The starting design is a 112-residue nanobody aimed at a UspA domain-containing protein from Bacteriovoracales. Every structure and binding outcome here is predicted by a computer model, not measured in an experiment.

The target: MKKIVLFSQLEEESLNQLKKIGTHMNVADFEFHLVHCHKIQVYMNELSLYSYPSEEQFEEMKKATDNILKQFANEMGLKHFHVHSFLDSDPKDRCSTFLEDIDANLCVVATRGKKGLDGVFESSFANHMNKYAPCDVLALRPAK

The starting nanobody: EVQLVESGGGLVQAGGSLRLSCVASGITLSGRFTAWYRQPPGNERDWVATILGKFTSYADSVKGRFTVSRDNAKNTLYLQMNSLEPEDTATYYCWDLRDDIWGQGTLVTVSS

The predicted pose of the binder on its target:
């Protein structure tokens, strides 16, 4: 069964764009992996180097993220899916590594084009996957 | 310029109720992944509840007692806390994933 990875920014607009995958394929024929990667905040104070969140804090964040991704997968009517929440200092690289680890056939990114604090980030993630992903990439654009 | 401001904390007896508010400025909360966390005295921050559009999720320790909601017209996130227990004593923070912004916190003290 072909493996399709859906990369989510956990924003309502980007999730709505990901739903459009059903206009391009029969979702019942594929194994889906819904992925979000949280970024590690690393900083130094006068005494030590430390990171946030801790493993315990991330376990709680992971529960929240996983639950939302499961609700979204069910709303899309996906029949074969897994949800993944990661924590990494370099989310783009971690996501590329994940694609290799599962031998993914396709990854799907939502693009917005809107200017804002994260506007450049969304373009940057899609550009990264188009250039470096070890599989085919489908970029879904905003409706109209 | 982007700011989250919590309010509504205070002293309440066990079994009581309290509603926390988180007012956002510089961003629009509608459609964002936002959450409530709490930090008990001397401990790390723990996740409490999350809202993204119509989806909500709760930590097991608060499920059935707490409700997260959002008023888009007021750009405000709420946490309705019912059946409060002394273990709910903490500073409560709101958080926005997109901008990775925390509020300053509001203290909730639950007395037995």
């Amino acid at each position: 069964m072909k493996k399709i990875v859906l990369f989510s920014q956990l924003e309502e607009e980007s999730l709505n764009q990901l739903k459009k995958i059903g206009t391009h394929m029969n979702v019942a024929d594929f194994e889906f992996h819904l992925v979000h990667c949280h970024k590690i905040q690393v900083y130094m104070n006068e005494l030590s180097l430390y990171s946030y969140p801790s493993e315990e804090q991330f376990e709680e964040m992971k529960k929240a993220t996983d639950n939302i991704l499961k609700q979204f997968a069910n709303e899309m009517g996906l029949k074969h899916f897994h949800v993944h929440s990661f924590l990494d200092s370099d989310p783009k690289d971690r996501c590329s590594t994940f694609l290799e680890d599962i031998d993914a056939n396709l990854c799907v990114v939502a693009t917005r084009g809107k200017k804002g604090l994260d506007g450049v980030f969304e373009s940057s993630f899609a550009n990264h996957m188009n250039k470096y992903a070890p599989c085919d990439v489908l970029a879904l654009r905003p409706a109209k | 310029e982007v700011q989250l401001v919590e309010s509504g904390g205070g002293l309440v007896q066990a079994g009581g109720s309290l509603r926390l508010s988180c007012v956002a400025s510089g961003i629009t909360l509608s459609g964002r992944f936002t959450a409530w966390y709490r930090q008990p005295p001397g401990n790390e921050r723990d996740w409490v509840a999350t809202i993204l559009g119509k989806f909500t999720s709760y930590a097991d320790s608060v499920k059935g007692r707490f409700t997260v909601s959002r008023d888009n017209a007021k750009n405000t996130l709420y946490l309705q806390m019912n059946s409060l227990e002394p273990e709910d004593t903490a500073t409560y923070y709101c958080w926005d994933l997109r901008d990775d912004i925390w509020g300053q916190g509001t203290l909730v003290t639950v007395s037995s």

Residues are numbered sequentially along each chain, not by an antibody scheme. The nanobody sits across a target loop around L10 and the helices beside it. In CDR1, G31 makes a backbone-to-backbone hydrogen bond with target E12, and F33 rests on target L10. In CDR2, L52 lies against target L10, E11, E12 and L15, F55 covers target I68, Q71 and F72, and K54 forms a salt bridge with target E75.

CDR3 brings L97 to target L10 and R98 to target E11. The framework joins in too, with Y37 on target M61, W47 on target E60 and A64, and W102 on target Y52. Each step makes a mutation in the current lead, the best nanobody so far, and is judged against it.

## Step 1: L52Y

What is the expected affinity change for L52Y? A decrease. In CDR2, leucine nestles against target L10, E11, E12 and L15, whereas the tyrosine variant cannot be placed with confidence. A larger, rigid ring may fit poorly where the target's loop runs into a helix.

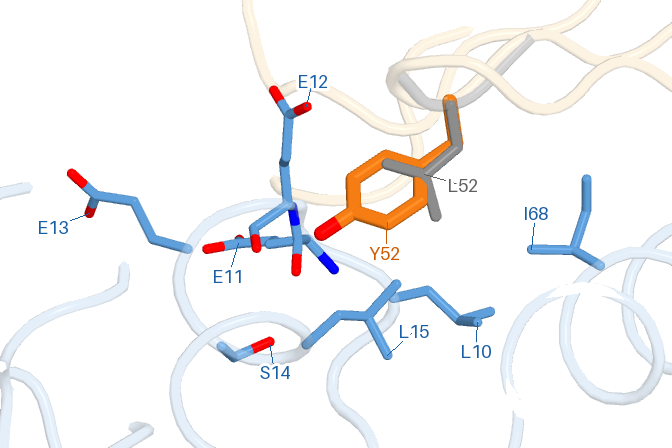
L52Y laid onto the earlier pose near target L10, E11, E12 and L15, with the old side chain gray, the new one orange and target residues blue. Each close-up shows one of several predicted models, with close polar atoms joined by dashes; the text follows the consensus of the predictions, so the two can differ.

## Step 2: S57L

What does S57L do to target engagement? It is predicted to weaken it. This CDR2 serine sits against target N67, and with leucine the model finds no reliable arrangement. A greasy side chain is plausibly a poor partner for that polar amide.

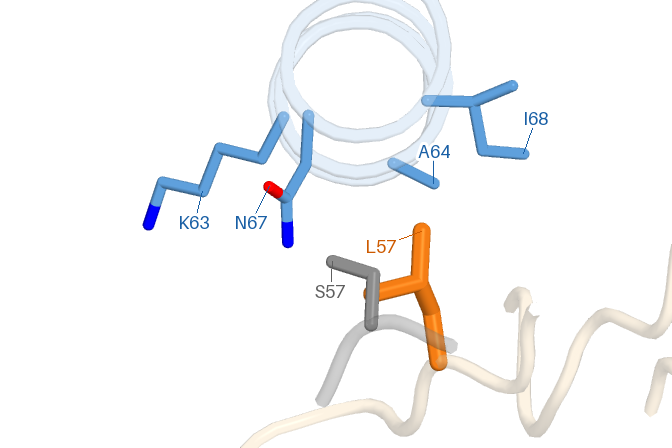
S57L beside target K63, A64, N67 and I68.

## Step 3: F33W

Is predicted binding stronger or weaker with F33W? Weaker. The CDR1 phenylalanine makes a hydrophobic contact with target L10. Tryptophan keeps the aromatic character but leaves the pose uncertain, which suggests that its double ring is the wrong size or shape for the space.

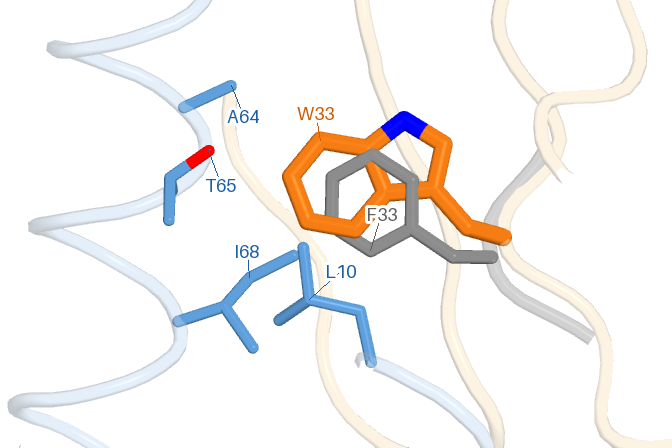
F33W with target L10, A64, T65 and I68.

## Step 4: D99E

In which direction does D99E push modelled binding? Downward. The mutation keeps the negative charge and lengthens a CDR3 side chain by one carbon. D99 has no consistent contact with the target, and the variant has no dependable pose, so the contacts do not explain the loss.

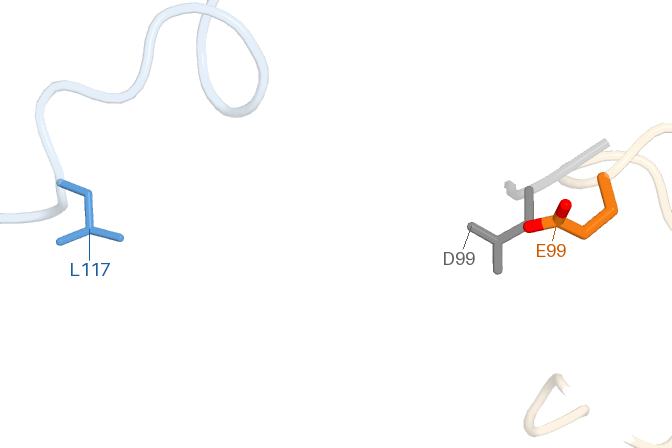
D99E with target L117.

## Step 5: W95S

Is there any binding benefit from W95S? None; it is predicted to be a major liability. W95, at the base of CDR3, only grazes target M61, yet the serine variant has no convincing placement. So light a contact hardly accounts for the drop. The big ring may instead support the nanobody's own binding surface.

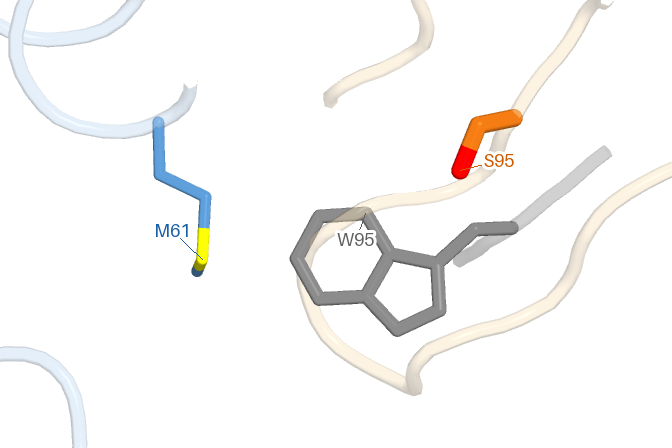
W95S next to target M61.

## Step 6: S57D

Does S57D retain, exceed or fall short of the current lead's predicted binding? It exceeds it. Where serine rests on target N67, aspartate only brushes target K63 and N67. New packing appears elsewhere: binder F33 with target T65, binder L52 with target I68, and binder W95 with target M61.

A carboxylate near a lysine and an amide may suit this polar patch, as leucine apparently does not, and help the wider interface settle. S57D is carried forward.

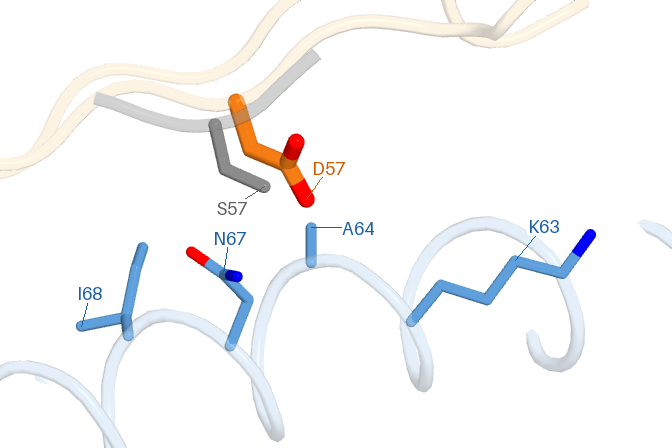
S57D beside target K63, A64, N67 and I68.

## Step 7: L97T

How is affinity expected to change with L97T? It falls sharply. In the current lead, this CDR3 leucine makes only glancing contact with target H38, and the threonine variant's position is unresolved. That contact says little about why, though a shorter, more polar side chain could leave hydrophobic space unfilled.

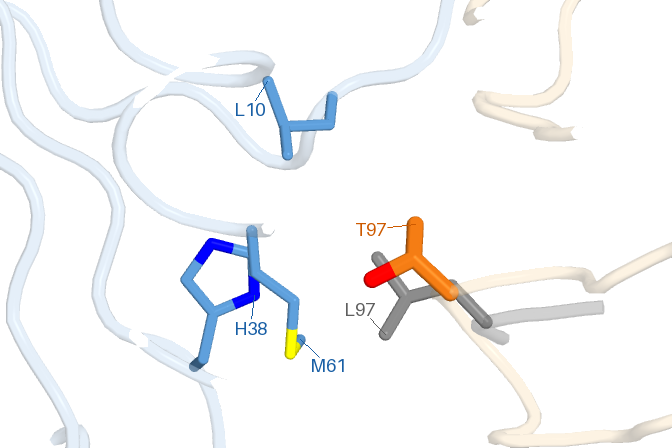
L97T among target L10, H38 and M61.

## Step 8: L52I

What is the consequence of L52I for target engagement? Much weaker engagement, the model predicts. L52 now touches target I68 as well as L10, E11, E12 and L15, while isoleucine yields no trustworthy complex. The two side chains are equally large and both hydrophobic, so shape is the likely issue: isoleucine branches closer to the backbone.

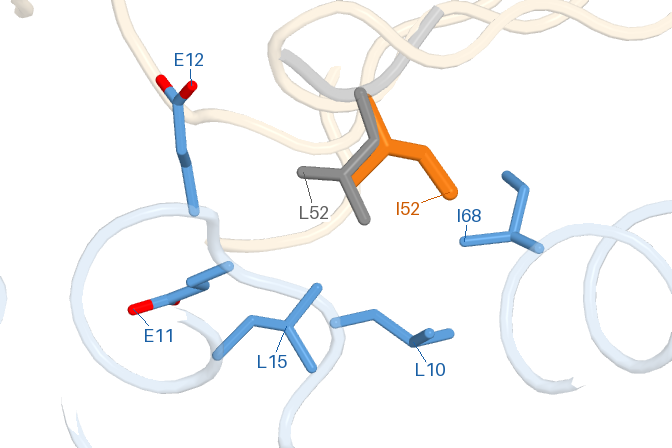
L52I laid onto the earlier pose, with target L10, E11, E12, L15 and I68.

## Step 9: F33M

Which word fits the computed binding of F33M, stronger or weaker? Weaker. Phenylalanine lies against target L10, T65 and I68. Methionine keeps L10 and I68, trades T65 for A64, and adds a backbone-to-backbone hydrogen bond with L10.

However, binder L52 and F55 both lose target I68, and binder R98 loses a salt bridge with target D118. The phenyl ring may hold the surrounding interface in place better than a flexible chain does.

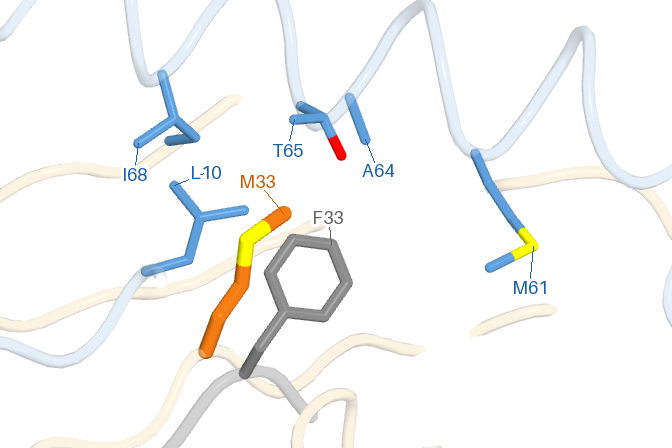
F33M with target L10, M61, A64, T65 and I68.

## Step 10: R98H

Which way does R98H move predicted binding? Upward. The CDR3 arginine forms salt bridges with target E11 and D118. Histidine gives these up, stays against E11 and hydrogen-bonds to the backbone of target L10.

Binder Y37 gains a hydrogen bond to the backbone of target E60, binder D100 gains one to target H38, and binder L97 meets target H36, although binder L52 and F55 lose target I68. A compact residue that reaches the loop's backbone seems to be worth more here than charge pairing. R98H joins S57D in the current lead.

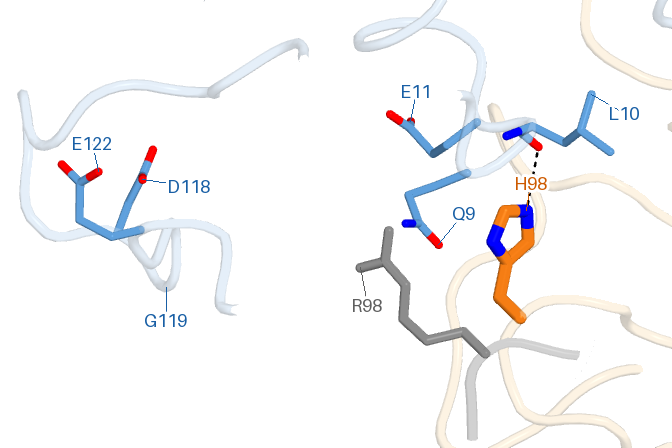
R98H near target Q9, L10, E11 and D118.

## Step 11: L97T with H98 in place

Does L97T bring any benefit beside its new neighbour? No, it carries a heavy predicted cost. Leucine now leans on target H36, and threonine again leaves the model unsure where the nanobody sits. The same result in two backgrounds suggests that leucine's shape and hydrophobicity matter more than any particular partner.

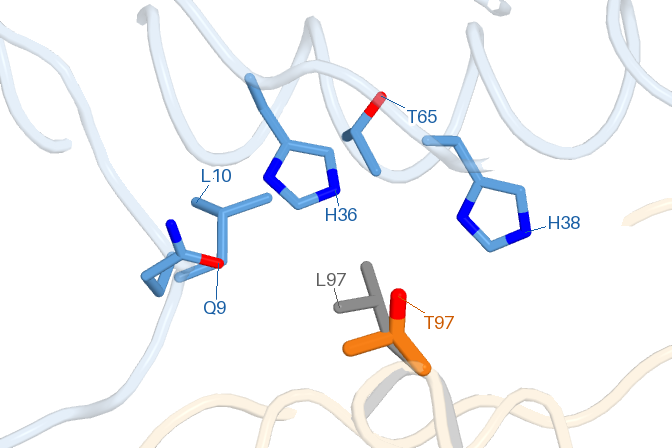
L97T laid onto the earlier pose, with target Q9, L10, H36, H38 and T65.

## Step 12: H98N

What affinity change is expected from H98N? An increase. Histidine hydrogen-bonds to the backbone of target L10, and asparagine reaches the backbone of both Q9 and L10. Binder T50 also gains a hydrogen bond to the backbone of target A64. Binder L97 shifts from target H36 to L10, while binder W102 loses target M61.

A small neutral amide can both donate and accept hydrogen bonds, and it appears to match this stretch of backbone well. The current lead now carries D57 and N98.

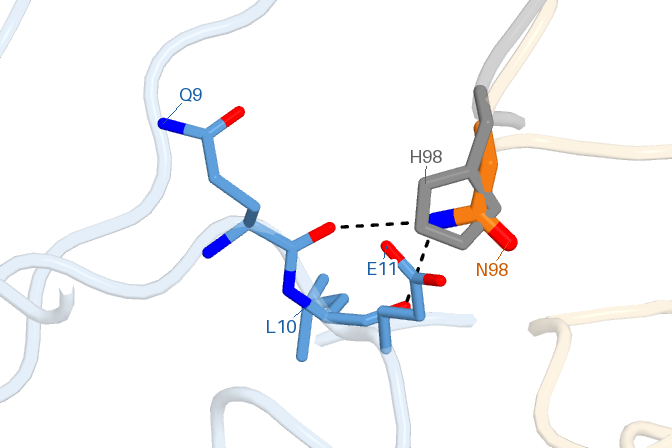
H98N beside target Q9, L10 and E11.

## Step 13: F33Y

How does F33Y affect target engagement? The prediction is weaker engagement. Phenylalanine contacts target L10, A64, T65 and I68, and tyrosine keeps all but A64. In the binder's framework, Y37 loses its hydrogen bond and packing with target E60, and W47 loses target K63.

The added hydroxyl may nudge the nanobody off a close fit. Taken with tryptophan and methionine, this points to a site suited to a plain phenyl ring.

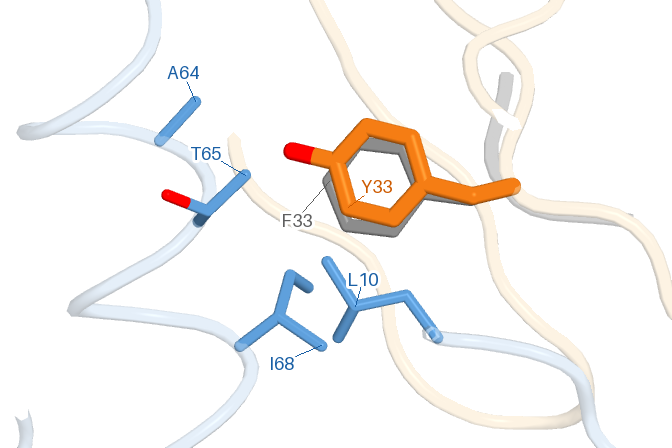
F33Y with target L10, A64, T65 and I68.

## Step 14: T56M

Is modelled binding stronger or weaker after T56M? Far weaker. This CDR2 position hydrogen-bonds to target Q71 through its backbone, and methionine preserves that bond. The losses lie elsewhere: binder W47 leaves target K63, and the hydrogen bonds from binder T50 to target A64 and binder D100 to target Y52 disappear.

The local contact does not explain this. Threonine favors extended backbone conformations, so it may help keep CDR2 in shape.

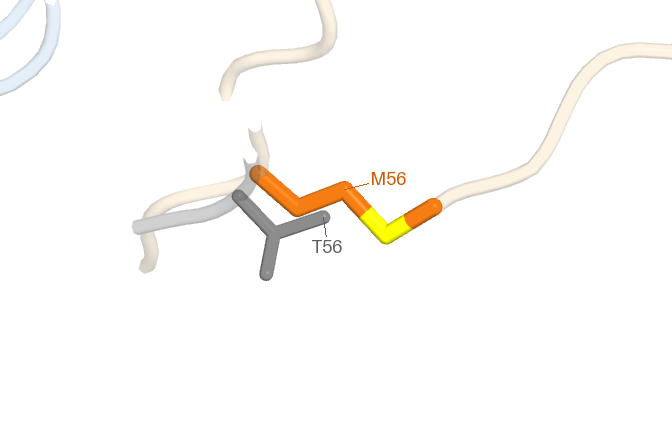
T56M, with no target residue close enough to be drawn.

## Step 15: G31N

Where does G31N send predicted binding? Steeply downward. Glycine pairs backbone to backbone with target E12. Asparagine touches target E11 and hydrogen-bonds to the backbone of E12 and E13, and binder R70 gains a salt bridge with E12.

Across the interface, though, binder Y37 and W47 lose their hydrogen bonds with target E60. Making room for a side chain in CDR1 may tilt the nanobody away from that helix, at a cost the new contacts do not repay.

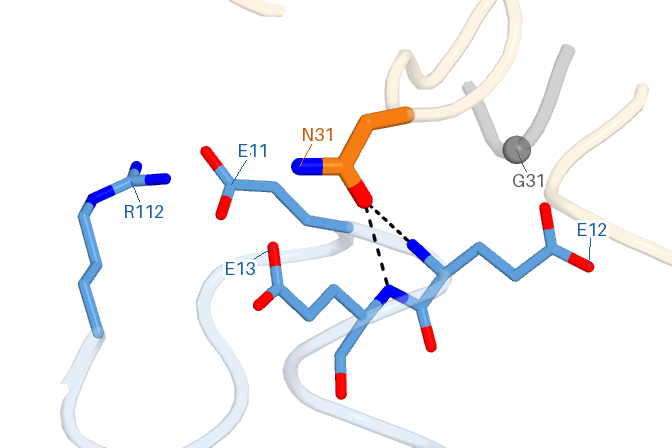
G31N near target E11, E12, E13 and R112.

## Step 16: L52F

Does binding gain anything from L52F? No, the model predicts a large loss. Leucine fits against target L10, E11, E12, L15 and I68, while phenylalanine gives no well-defined pose. Since tyrosine and isoleucine also lose ground, the site seems to need leucine's particular shape as well as its hydrophobicity.

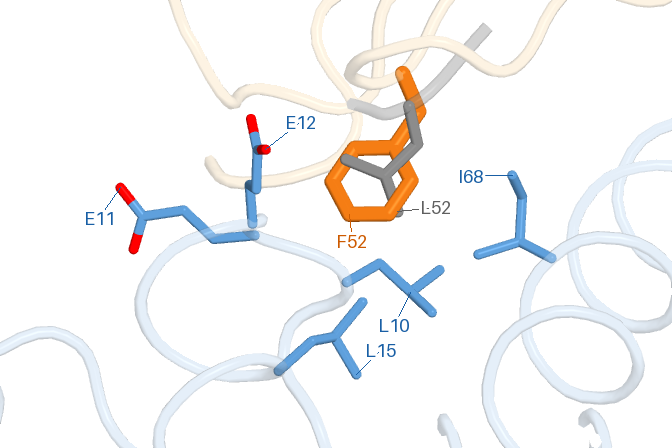
L52F among target L10, E11, E12, L15 and I68.

## Step 17: L97F

Does L97F match, beat or fall short of the current lead's computed binding? It falls far short. Leucine rests on target L10, and the phenylalanine variant cannot be reliably positioned. With both a smaller polar residue and a larger aromatic one faring badly, a medium aliphatic side chain looks like the best fit.

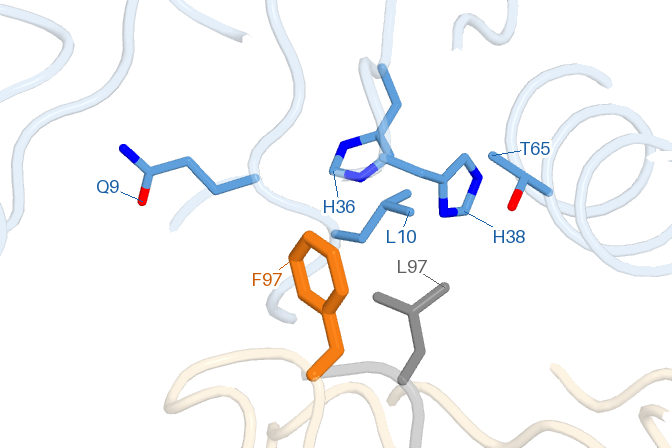
L97F with target Q9, L10, H36, H38 and T65.

## Step 18: N98D

What is the expected effect of N98D on affinity? A large decrease. Asparagine hydrogen-bonds to the backbone of target Q9 and L10, but with aspartate no clear binding mode emerges. Although almost identical in shape, aspartate lacks the side-chain hydrogen-bond donor and would put a negative charge near target E11. Either difference could be responsible.

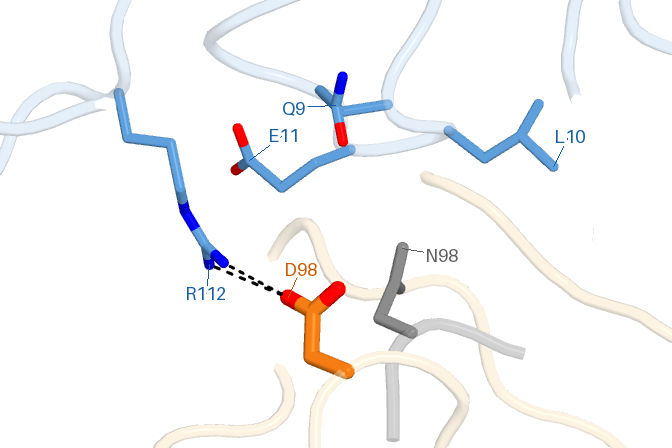
N98D near target Q9, L10, E11 and R112.

## The resulting design

The best design carries S57D+R98N, with position 98 reached by way of histidine. Its predicted binding is far better than that of the starting nanobody, and its interface is modelled with confidence.

Its sequence: EVQLVESGGGLVQAGGSLRLSCVASGITLSGRFTAWYRQPPGNERDWVATILGKFTDYADSVKGRFTVSRDNAKNTLYLQMNSLEPEDTATYYCWDLNDDIWGQGTLVTVSS

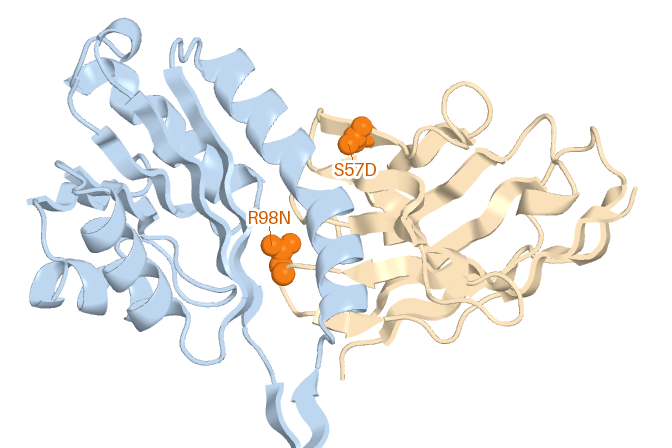
The whole final complex, with the target pale blue, the binder pale orange and the side chains changed by S57D+R98N as orange spheres.

## What this target wants

The predictions favor a closely fitted hydrophobic centre around target L10 and I68. On the binder, that means phenylalanine at 33 and leucines at 52 and 97, each of which outperforms every replacement tried. Binder F55 and W47 extend the packing along the helix, Y37 hydrogen-bonds to target E60, and K54 pairs with target E75, though no step tests these positions.

Around that centre, the predictions favor short polar side chains matched to their surroundings: aspartate at binder 57, hydrogen-bonded to target N67, and neutral asparagine at binder 98, hydrogen-bonded to the backbone of target Q9 and L10. They also favor keeping binder G31, T56, W95 and D99, whose value is hard to see from side-chain contacts alone.

The binder changes they disfavor are aromatic rings or branching next to the backbone at 52 and 97, a bigger or more flexible residue at 33, a greasy one at 57, and a negative charge at 98. A new local contact is best judged together with what happens across the rest of the modelled interface.